Our starting design was a nanobody set against a DUF4332 domain-containing protein from a candidate division KSB1 bacterium.

The target sequence: MIMSKEPYHELINLGLGKRYAELLKATGVASVPELAERHPENLHLCLVVTNEEKKLVRKLPTLSKVAAWVEQARNSLTA

The starting nanobody: QVQLQESGGGLVQAGGSLRLSCAASGNTSRIAIIGWYRQAPGKERELVASITSGGGTYYADSVKGRFTISRDNAKNTVYLQMNSLKPEDTAVYYCAALVPVGSTSNTLGPGDPLYWGQGTQVTVSS

Predicted starting complex, target first:
Amino acid sequence: MIMSKEPYHELINLGLGKRYAELLKATGVASVPELAERHPENLHLCLVVTNEEKKLVRKLPTLSKVAAWVEQARNSLTA
Amino acid sequence: QVQLQESGGGLVQAGGSLRLSCAASGNTSRIAIIGWYRQAPGKERELVASITSGGGTYYADSVKGRFTISRDNAKNTVYLQMNSLKPEDTAVYYCAALVPVGSTSNTLGPGDPLYWGQGTQVTVSS
Repeated sequence: MIMSKEPYHELINLGLGKRYAELLKATGVASVPELAERHPENLHLCLVVTNEEKKLVRKLPTLSKVAAWVEQARNSLTA
Repeated sequence: QVQLQESGGGLVQAGGSLRLSCAASGNTSRIAIIGWYRQAPGKERELVASITSGGGTYYADSVKGRFTISRDNAKNTVYLQMNSLKPEDTAVYYCAALVPVGSTSNTLGPGDPLYWGQGTQVTVSS
């Protein structure tokens, strides 16, 4: 059985929305475990670089929104 | 190893201007982006402006049209020109540099080092 090739659907299920999930995937974060292991400040600046190159979103997430995403991801793995 | 040193902060009247400098030293050739963050008392740290190694810039909505980020590659220094300053711009301003660990300057991944300066206080009085 061929598994799905769209892993960012896990991120959509966390409630991030499709465009932010696409931005995360473009930054190299395509799954909940990958998101959970990131440090928010490092990830945030990576998202800035990626969006400057690819223009995937009009409004970058704030640092505190990124921190909330990382915490959400971490909590979902420990449940 | 990258060291960052901010300078240029101080006390200024509302409507005035300051220019912050972020001088980078050490292994600076692989810095992918330098960003300016600020943190006011009781608030969370926020990204104000950034400039990539390719020259692309970002500005927070709250500073667009008032702040300009620029780079002098010969001096390994990034500047933040802050015009039309308002009391709500009062904060400690930090520069940060992201350095990819991969073989290309475009490779950004988990654990890429982020280096911070010590911060410089900007106080805007009314």

All the structures and binding outcomes here were estimated by computation, and none was measured. Residues are numbered sequentially along each chain, without an antibody numbering scheme.

The nanobody sat along a target helix running from Glu41 to Glu52. Its Ile33, in CDR1, and Leu98, in CDR3, covered a hydrophobic patch formed by the target's Leu45, Cys46, Val48 and Val49. Its framework Tyr37 hydrogen-bonded to the target's His44, while its Leu114 and Trp116 lay against the Glu41 end of the helix.

## Candidate 1: position 33

We began with isoleucine 33 to leucine, where the old side chain touched the target's Leu45, Val48 and Val49. The mutation was predicted to compromise affinity. No reliable pose emerged, so we can only infer that the patch suited isoleucine's particular branching.

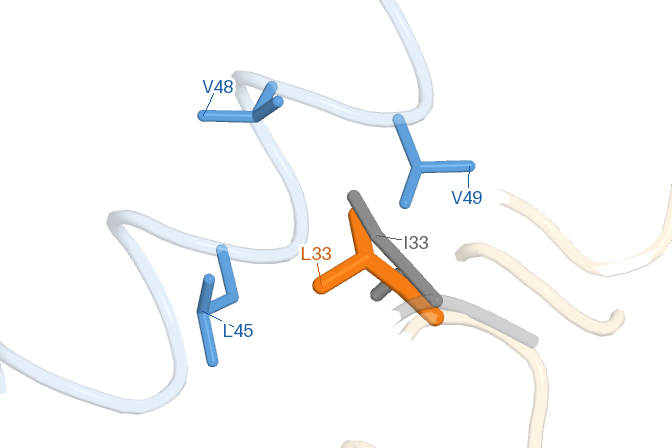
Isoleucine 33 to leucine near the target's Leu45, Val48 and Val49, with the old side chain gray, the new one orange and target residues blue. In every panel, a dashed line is a polar contact in that particular model; the description keeps to bonds found in a majority of the models.

## Candidate 2: position 109

Next came glycine 109 to proline, at a CDR3 residue that grazed the target's Arg38. The variant showed essentially unchanged predicted binding, and we left it behind. Proline made no consistent contact, although the binder's Leu114 gained one with the target's Leu45. The loop apparently tolerated a stiffer residue here.

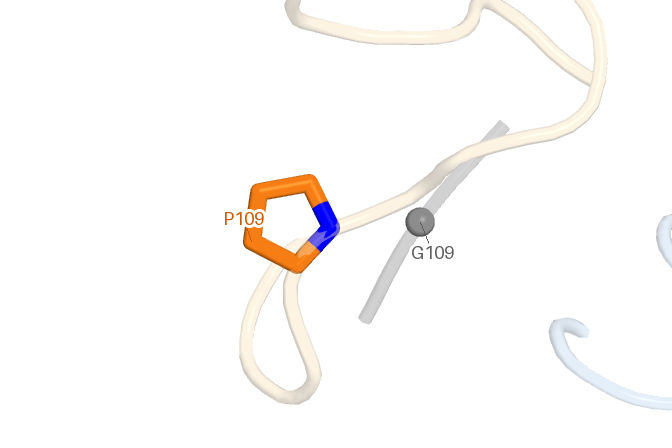
Glycine 109 to proline, with the old binder laid onto the new pose and no target residue close enough to draw.

## Candidate 3: position 112

We changed aspartate 112 to phenylalanine, where CDR3 made a backbone hydrogen bond to the target's Asn42. Following this mutation, the modelled complex was less stable. That bond disappeared, and the ring settled on the target's Cys46, which the binder's Leu108 no longer touched. It may simply have displaced a useful neighbor.

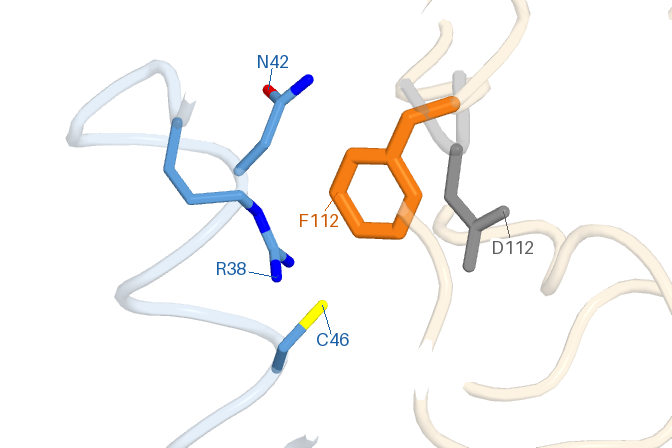
Aspartate 112 to phenylalanine beside the target's Arg38, Asn42 and Cys46.

## Candidate 4: position 114

Then came leucine 114 to valine, at a CDR3 residue resting on the target's Glu41 and Asn42. This variant was predicted to be strongly affinity-enhancing and became the best design so far.

Valine kept only the Asn42 contact. The binder's Trp116 now hydrogen-bonded to that asparagine, its Tyr37 pressed against the target's His44, and its Leu98 reached the target's Val49. The smaller side chain probably let the surfaces seat better, outweighing the loss of the binder's Asp112 hydrogen bond and its Asp61 salt bridge to the target's Lys59.

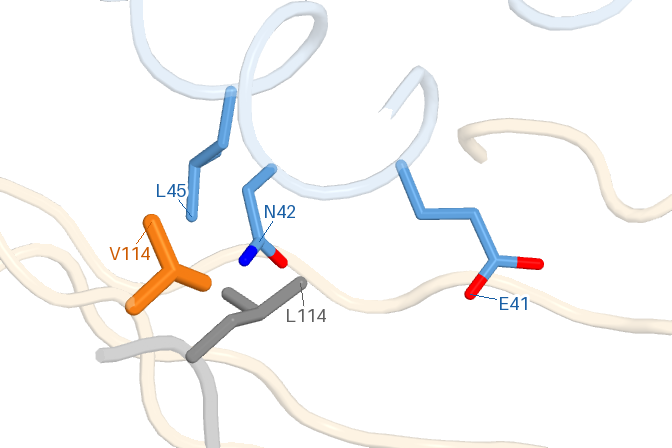
Leucine 114 to valine beside the target's Glu41, Asn42 and Leu45.

## Candidate 5: position 96

With Val114 in place, we tried alanine 96 to methionine, at the base of CDR3, just brushing the target's Leu45. Basically, this pushed predicted binding sharply downward. Methionine reached the target's Glu41 and Leu45, but the pose shifted. Some contacts formed, while the binder's Ile33, Tyr37 and Thr52 lost packing against the target's Val48, His44 and Glu52, respectively. There was probably too little room.

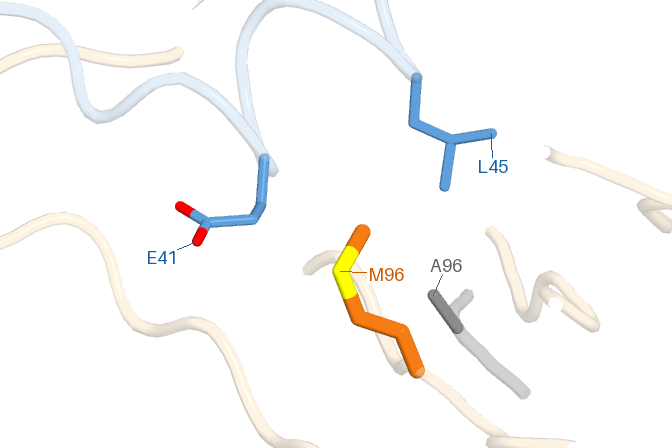
Alanine 96 to methionine beside the target's Glu41 and Leu45.

## Candidate 6: position 114

We changed the binder's valine 114 to histidine, where it leaned on the target's Asn42. The mutation was predicted to compromise affinity severely. The model found no convincing pose, plausibly because a rigid, polar ring could not fit valine's space.

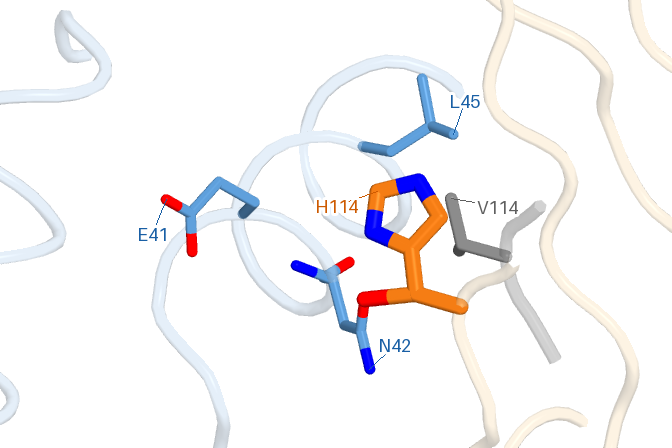
Valine 114 to histidine near the target's Glu41, Asn42 and Leu45.

## Candidate 7: position 58

In CDR2 we tried tyrosine 58 to asparagine, replacing a ring that lay on the target's Leu60. The variant showed improved predicted binding and became the best design so far. Asparagine only skimmed the target's Val48 and Leu60, and the binder's Leu98 let go of the target's Val49. The contacts did not explain the gain.

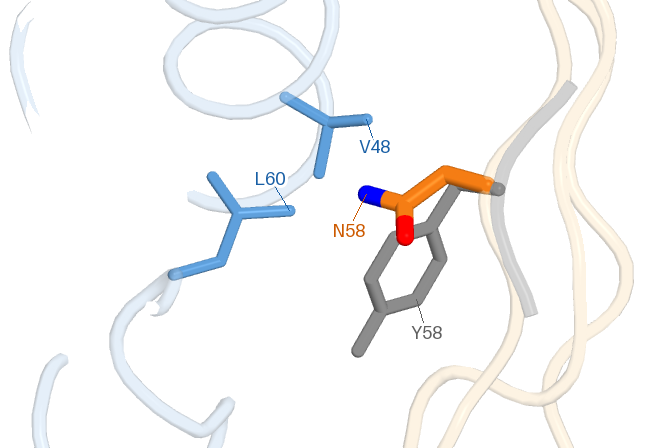
Tyrosine 58 to asparagine beside the target's Val48 and Leu60.

## Candidate 8: position 98

Now carrying Val114 and Asn58, we changed the binder's leucine 98 to glycine, removing a side chain that covered the target's Leu45 and Cys46. Following this mutation, the modelled complex was far less stable. Glycine held no lasting contact, and the binder's Glu44 lost its hydrogen bond to the target's Ser64. We had likely left a hole in the hydrophobic center.

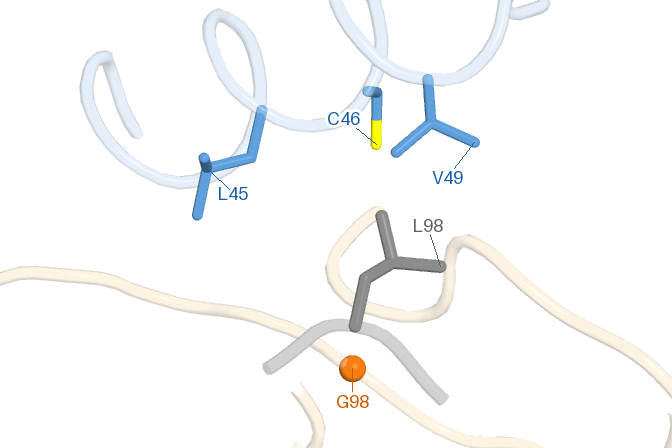
Leucine 98 to glycine near the target's Leu45, Cys46 and Val49.

## Candidate 9: position 96

Next was the binder's alanine 96 to glutamate, at the edge of the target's Leu45. This variant was predicted to be strongly affinity-lowering. Glutamate made only glancing contact with the target's Glu41 and Leu45. As with methionine, size was a likely problem, perhaps compounded by placing one negative charge near another.

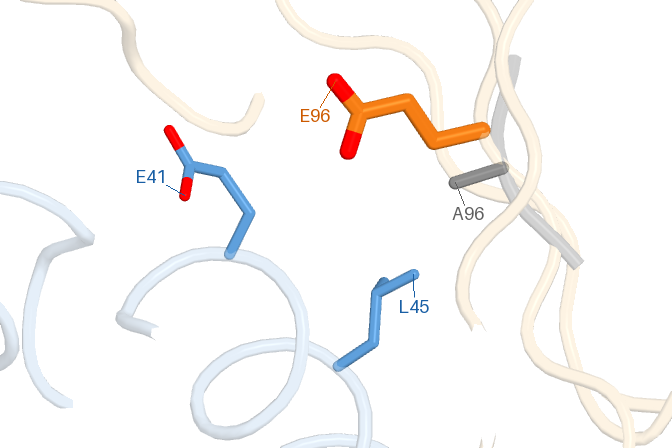
Alanine 96 to glutamate beside the target's Glu41 and Leu45.

## Candidate 10: position 111

We tried glycine 111 to leucine, where CDR3 passed lightly over the target's Arg38. Basically, predicted binding went nowhere, and glycine stayed. Leucine packed against that arginine, and the binder's Leu98 regained the target's Val49. Covering a flexible, charged side chain may have offered little reward.

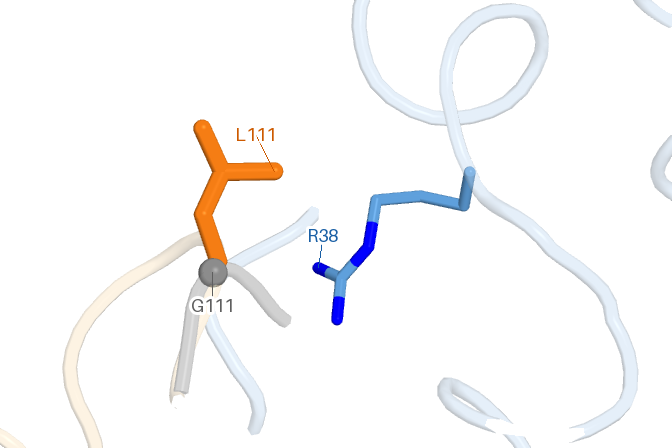
Glycine 111 to leucine beside the target's Arg38.

## Candidate 11: position 114

Then we changed the binder's valine 114 to isoleucine, again at the target's Asn42. The mutation was predicted to compromise affinity heavily. Isoleucine and the binder's Tyr37 both gained contact with the target's Leu45, while the binder's Glu44 came off the target's Ser64. Even one extra carbon seemed enough to disturb the seating.

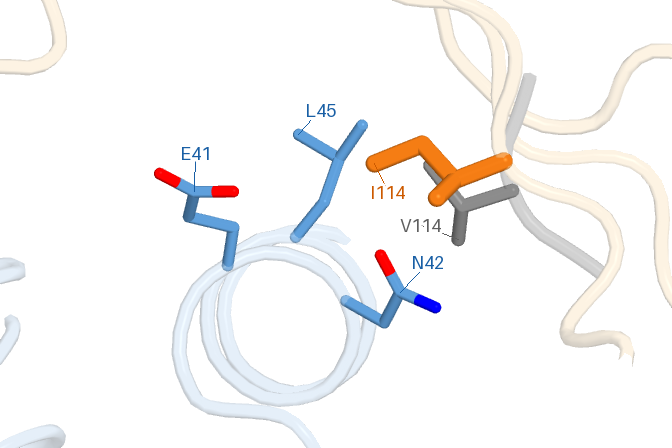
Valine 114 to isoleucine beside the target's Glu41, Asn42 and Leu45.

## Candidate 12: position 52

In CDR2 we tried threonine 52 to methionine, at a residue touching the target's Glu52. The variant showed about the same predicted binding and was not kept. Methionine retained that contact and reached the target's Val49, a gain perhaps offset by the cost of immobilizing a flexible side chain.

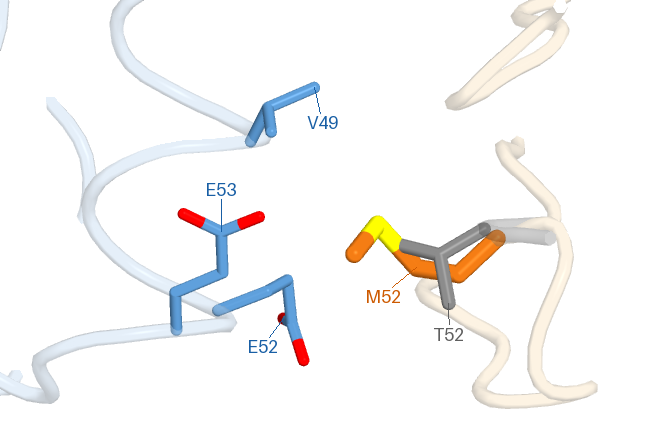
Threonine 52 to methionine beside the target's Val49, Glu52 and Glu53.

## Candidate 13: position 32

In CDR1 we changed alanine 32 to isoleucine, where the methyl group scarcely reached the target's Val49. Following this mutation, the modelled complex was more stable, giving us a new best design so far.

Isoleucine packed against Val49, likely extending the hydrophobic cover. CDR3 also gained a hold: its Thr107 met the target's Gly28, and its Leu108 backbone hydrogen-bonded to the target's Thr27 backbone and to Arg38. Either change may have helped, despite the binder's Glu44 losing its hydrogen bond to the target's Ser64.

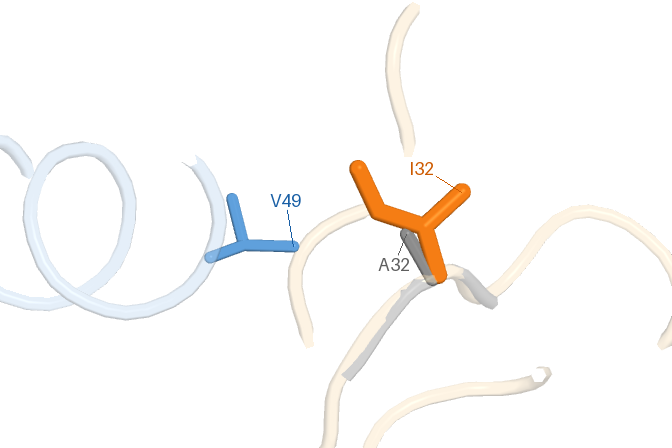
Alanine 32 to isoleucine beside the target's Val49.

## Candidate 14: position 97

With Ile32 added, we tried alanine 97 to valine, at a CDR3 residue just grazing the target's Leu45. This variant was predicted to be affinity-lowering. Valine came no more firmly onto Leu45, and the new contacts from the binder's Thr107 and Leu108 vanished. Bulk at the loop's base may have repositioned its tip.

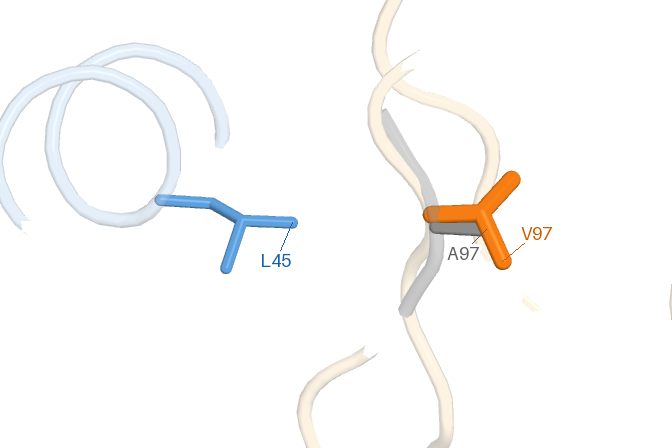
Alanine 97 to valine beside the target's Leu45.

## Candidate 15: position 97

We also tried the binder's alanine 97 to leucine, at that same light contact with the target's Leu45. Basically, this pushed predicted binding downward. Leucine still only brushed Leu45, which the binder's Leu98 no longer covered, and CDR3 lost its hold on the target's Thr27 and Gly28. Both replacements suggested that the loop needed a small residue here.

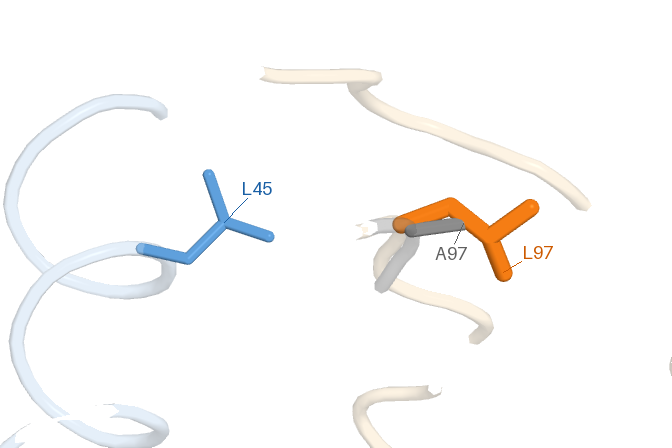
Alanine 97 to leucine beside the target's Leu45.

## Candidate 16: position 98

We revisited the binder's leucine 98 to glycine, over the target's Leu45 and Cys46, now with Ile32 present. The mutation was predicted to compromise affinity severely. This time no dependable pose appeared. Evidently the added packing in CDR1 could not replace this leucine.

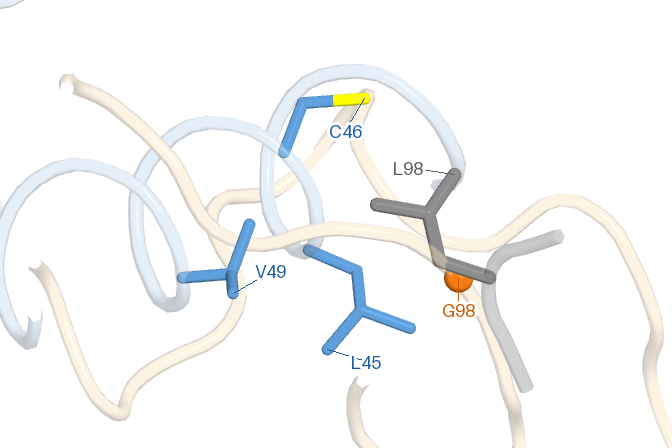
Leucine 98 to glycine near the target's Leu45, Cys46 and Val49, with the variant laid onto the earlier design's pose.

## Candidate 17: position 114

We changed valine 114 to leucine, restoring the binder's original residue beside the target's Asn42. The variant showed greatly reduced predicted binding. Leucine touched the target's Glu41 again, and the binder's Glu44 and Asp112 recovered their hydrogen bonds. But its Leu47 left the target's Val48, and CDR3 released the target's Gly28 and the backbone bond to Thr27. Every larger residue tried here fared much worse than valine, suggesting a tight size limit.

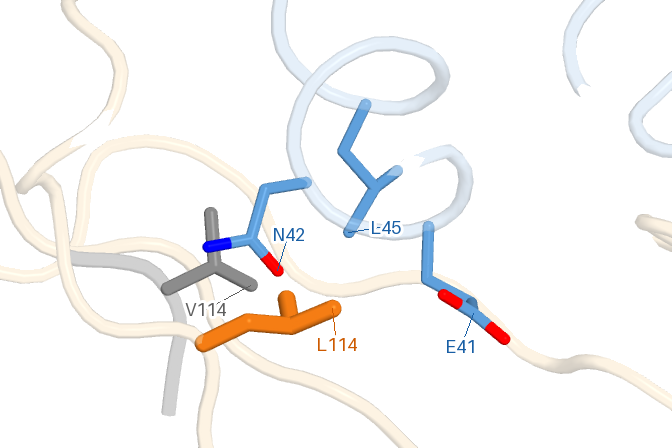
Valine 114 to leucine beside the target's Glu41, Asn42 and Leu45.

## Candidate 18: position 50

In CDR2 we tried serine 50 to valine, at a faint contact with the target's Val48. Following this mutation, the modelled complex was much less stable. Valine packed against Val48, but the binder's Ile33 lost it, and CDR3 again slipped from the target's Thr27 and Gly28. The branched side chain probably crowded an already fitted surface.

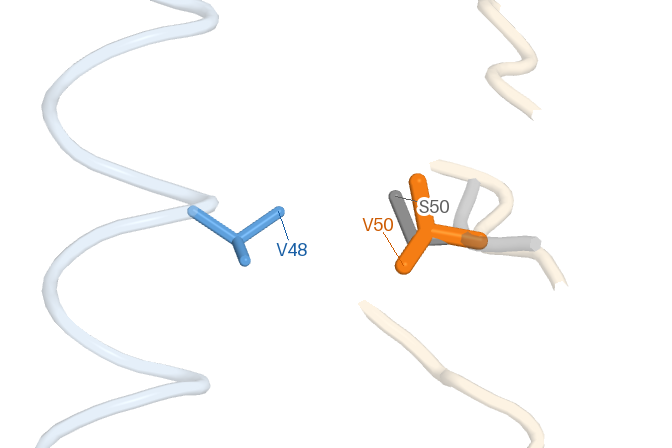
Serine 50 to valine beside the target's Val48.

## What the target wanted

The best design overall was candidate 13, combining leucine 114 to valine, tyrosine 58 to asparagine and alanine 32 to isoleucine. It had a confidently modelled interface and far better predicted binding than the start.

Its sequence: QVQLQESGGGLVQAGGSLRLSCAASGNTSRIIIIGWYRQAPGKERELVASITSGGGTNYADSVKGRFTISRDNAKNTVYLQMNSLKPEDTAVYYCAALVPVGSTSNTLGPGDPVYWGQGTQVTVSS

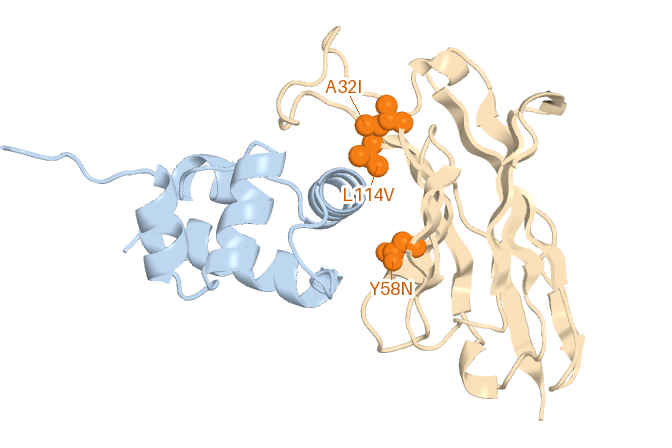
The final complex, with the target pale blue, the binder pale orange and side chains differing from the start as orange spheres.

The predictions favored covering the target's Leu45, Cys46, Val48 and Val49 with branched hydrophobic side chains: the binder's Ile32, Ile33 and Leu98. Polar contacts surrounded that center, with the binder's Tyr37 bonding to the target's His44, Trp116 to Asn42, Arg45 to Glu41, and the Leu108 backbone to Thr27 and Arg38.

They also favored compact binder residues: valine at 114, alanine at 96 and 97, serine at 50, and asparagine over tyrosine at 58. Larger residues at 52, 109 and 111 bought nothing. The things to avoid were stripping Leu98, reshaping Ile33, putting phenylalanine at 112, and adding bulk where the nanobody already sat close to the helix.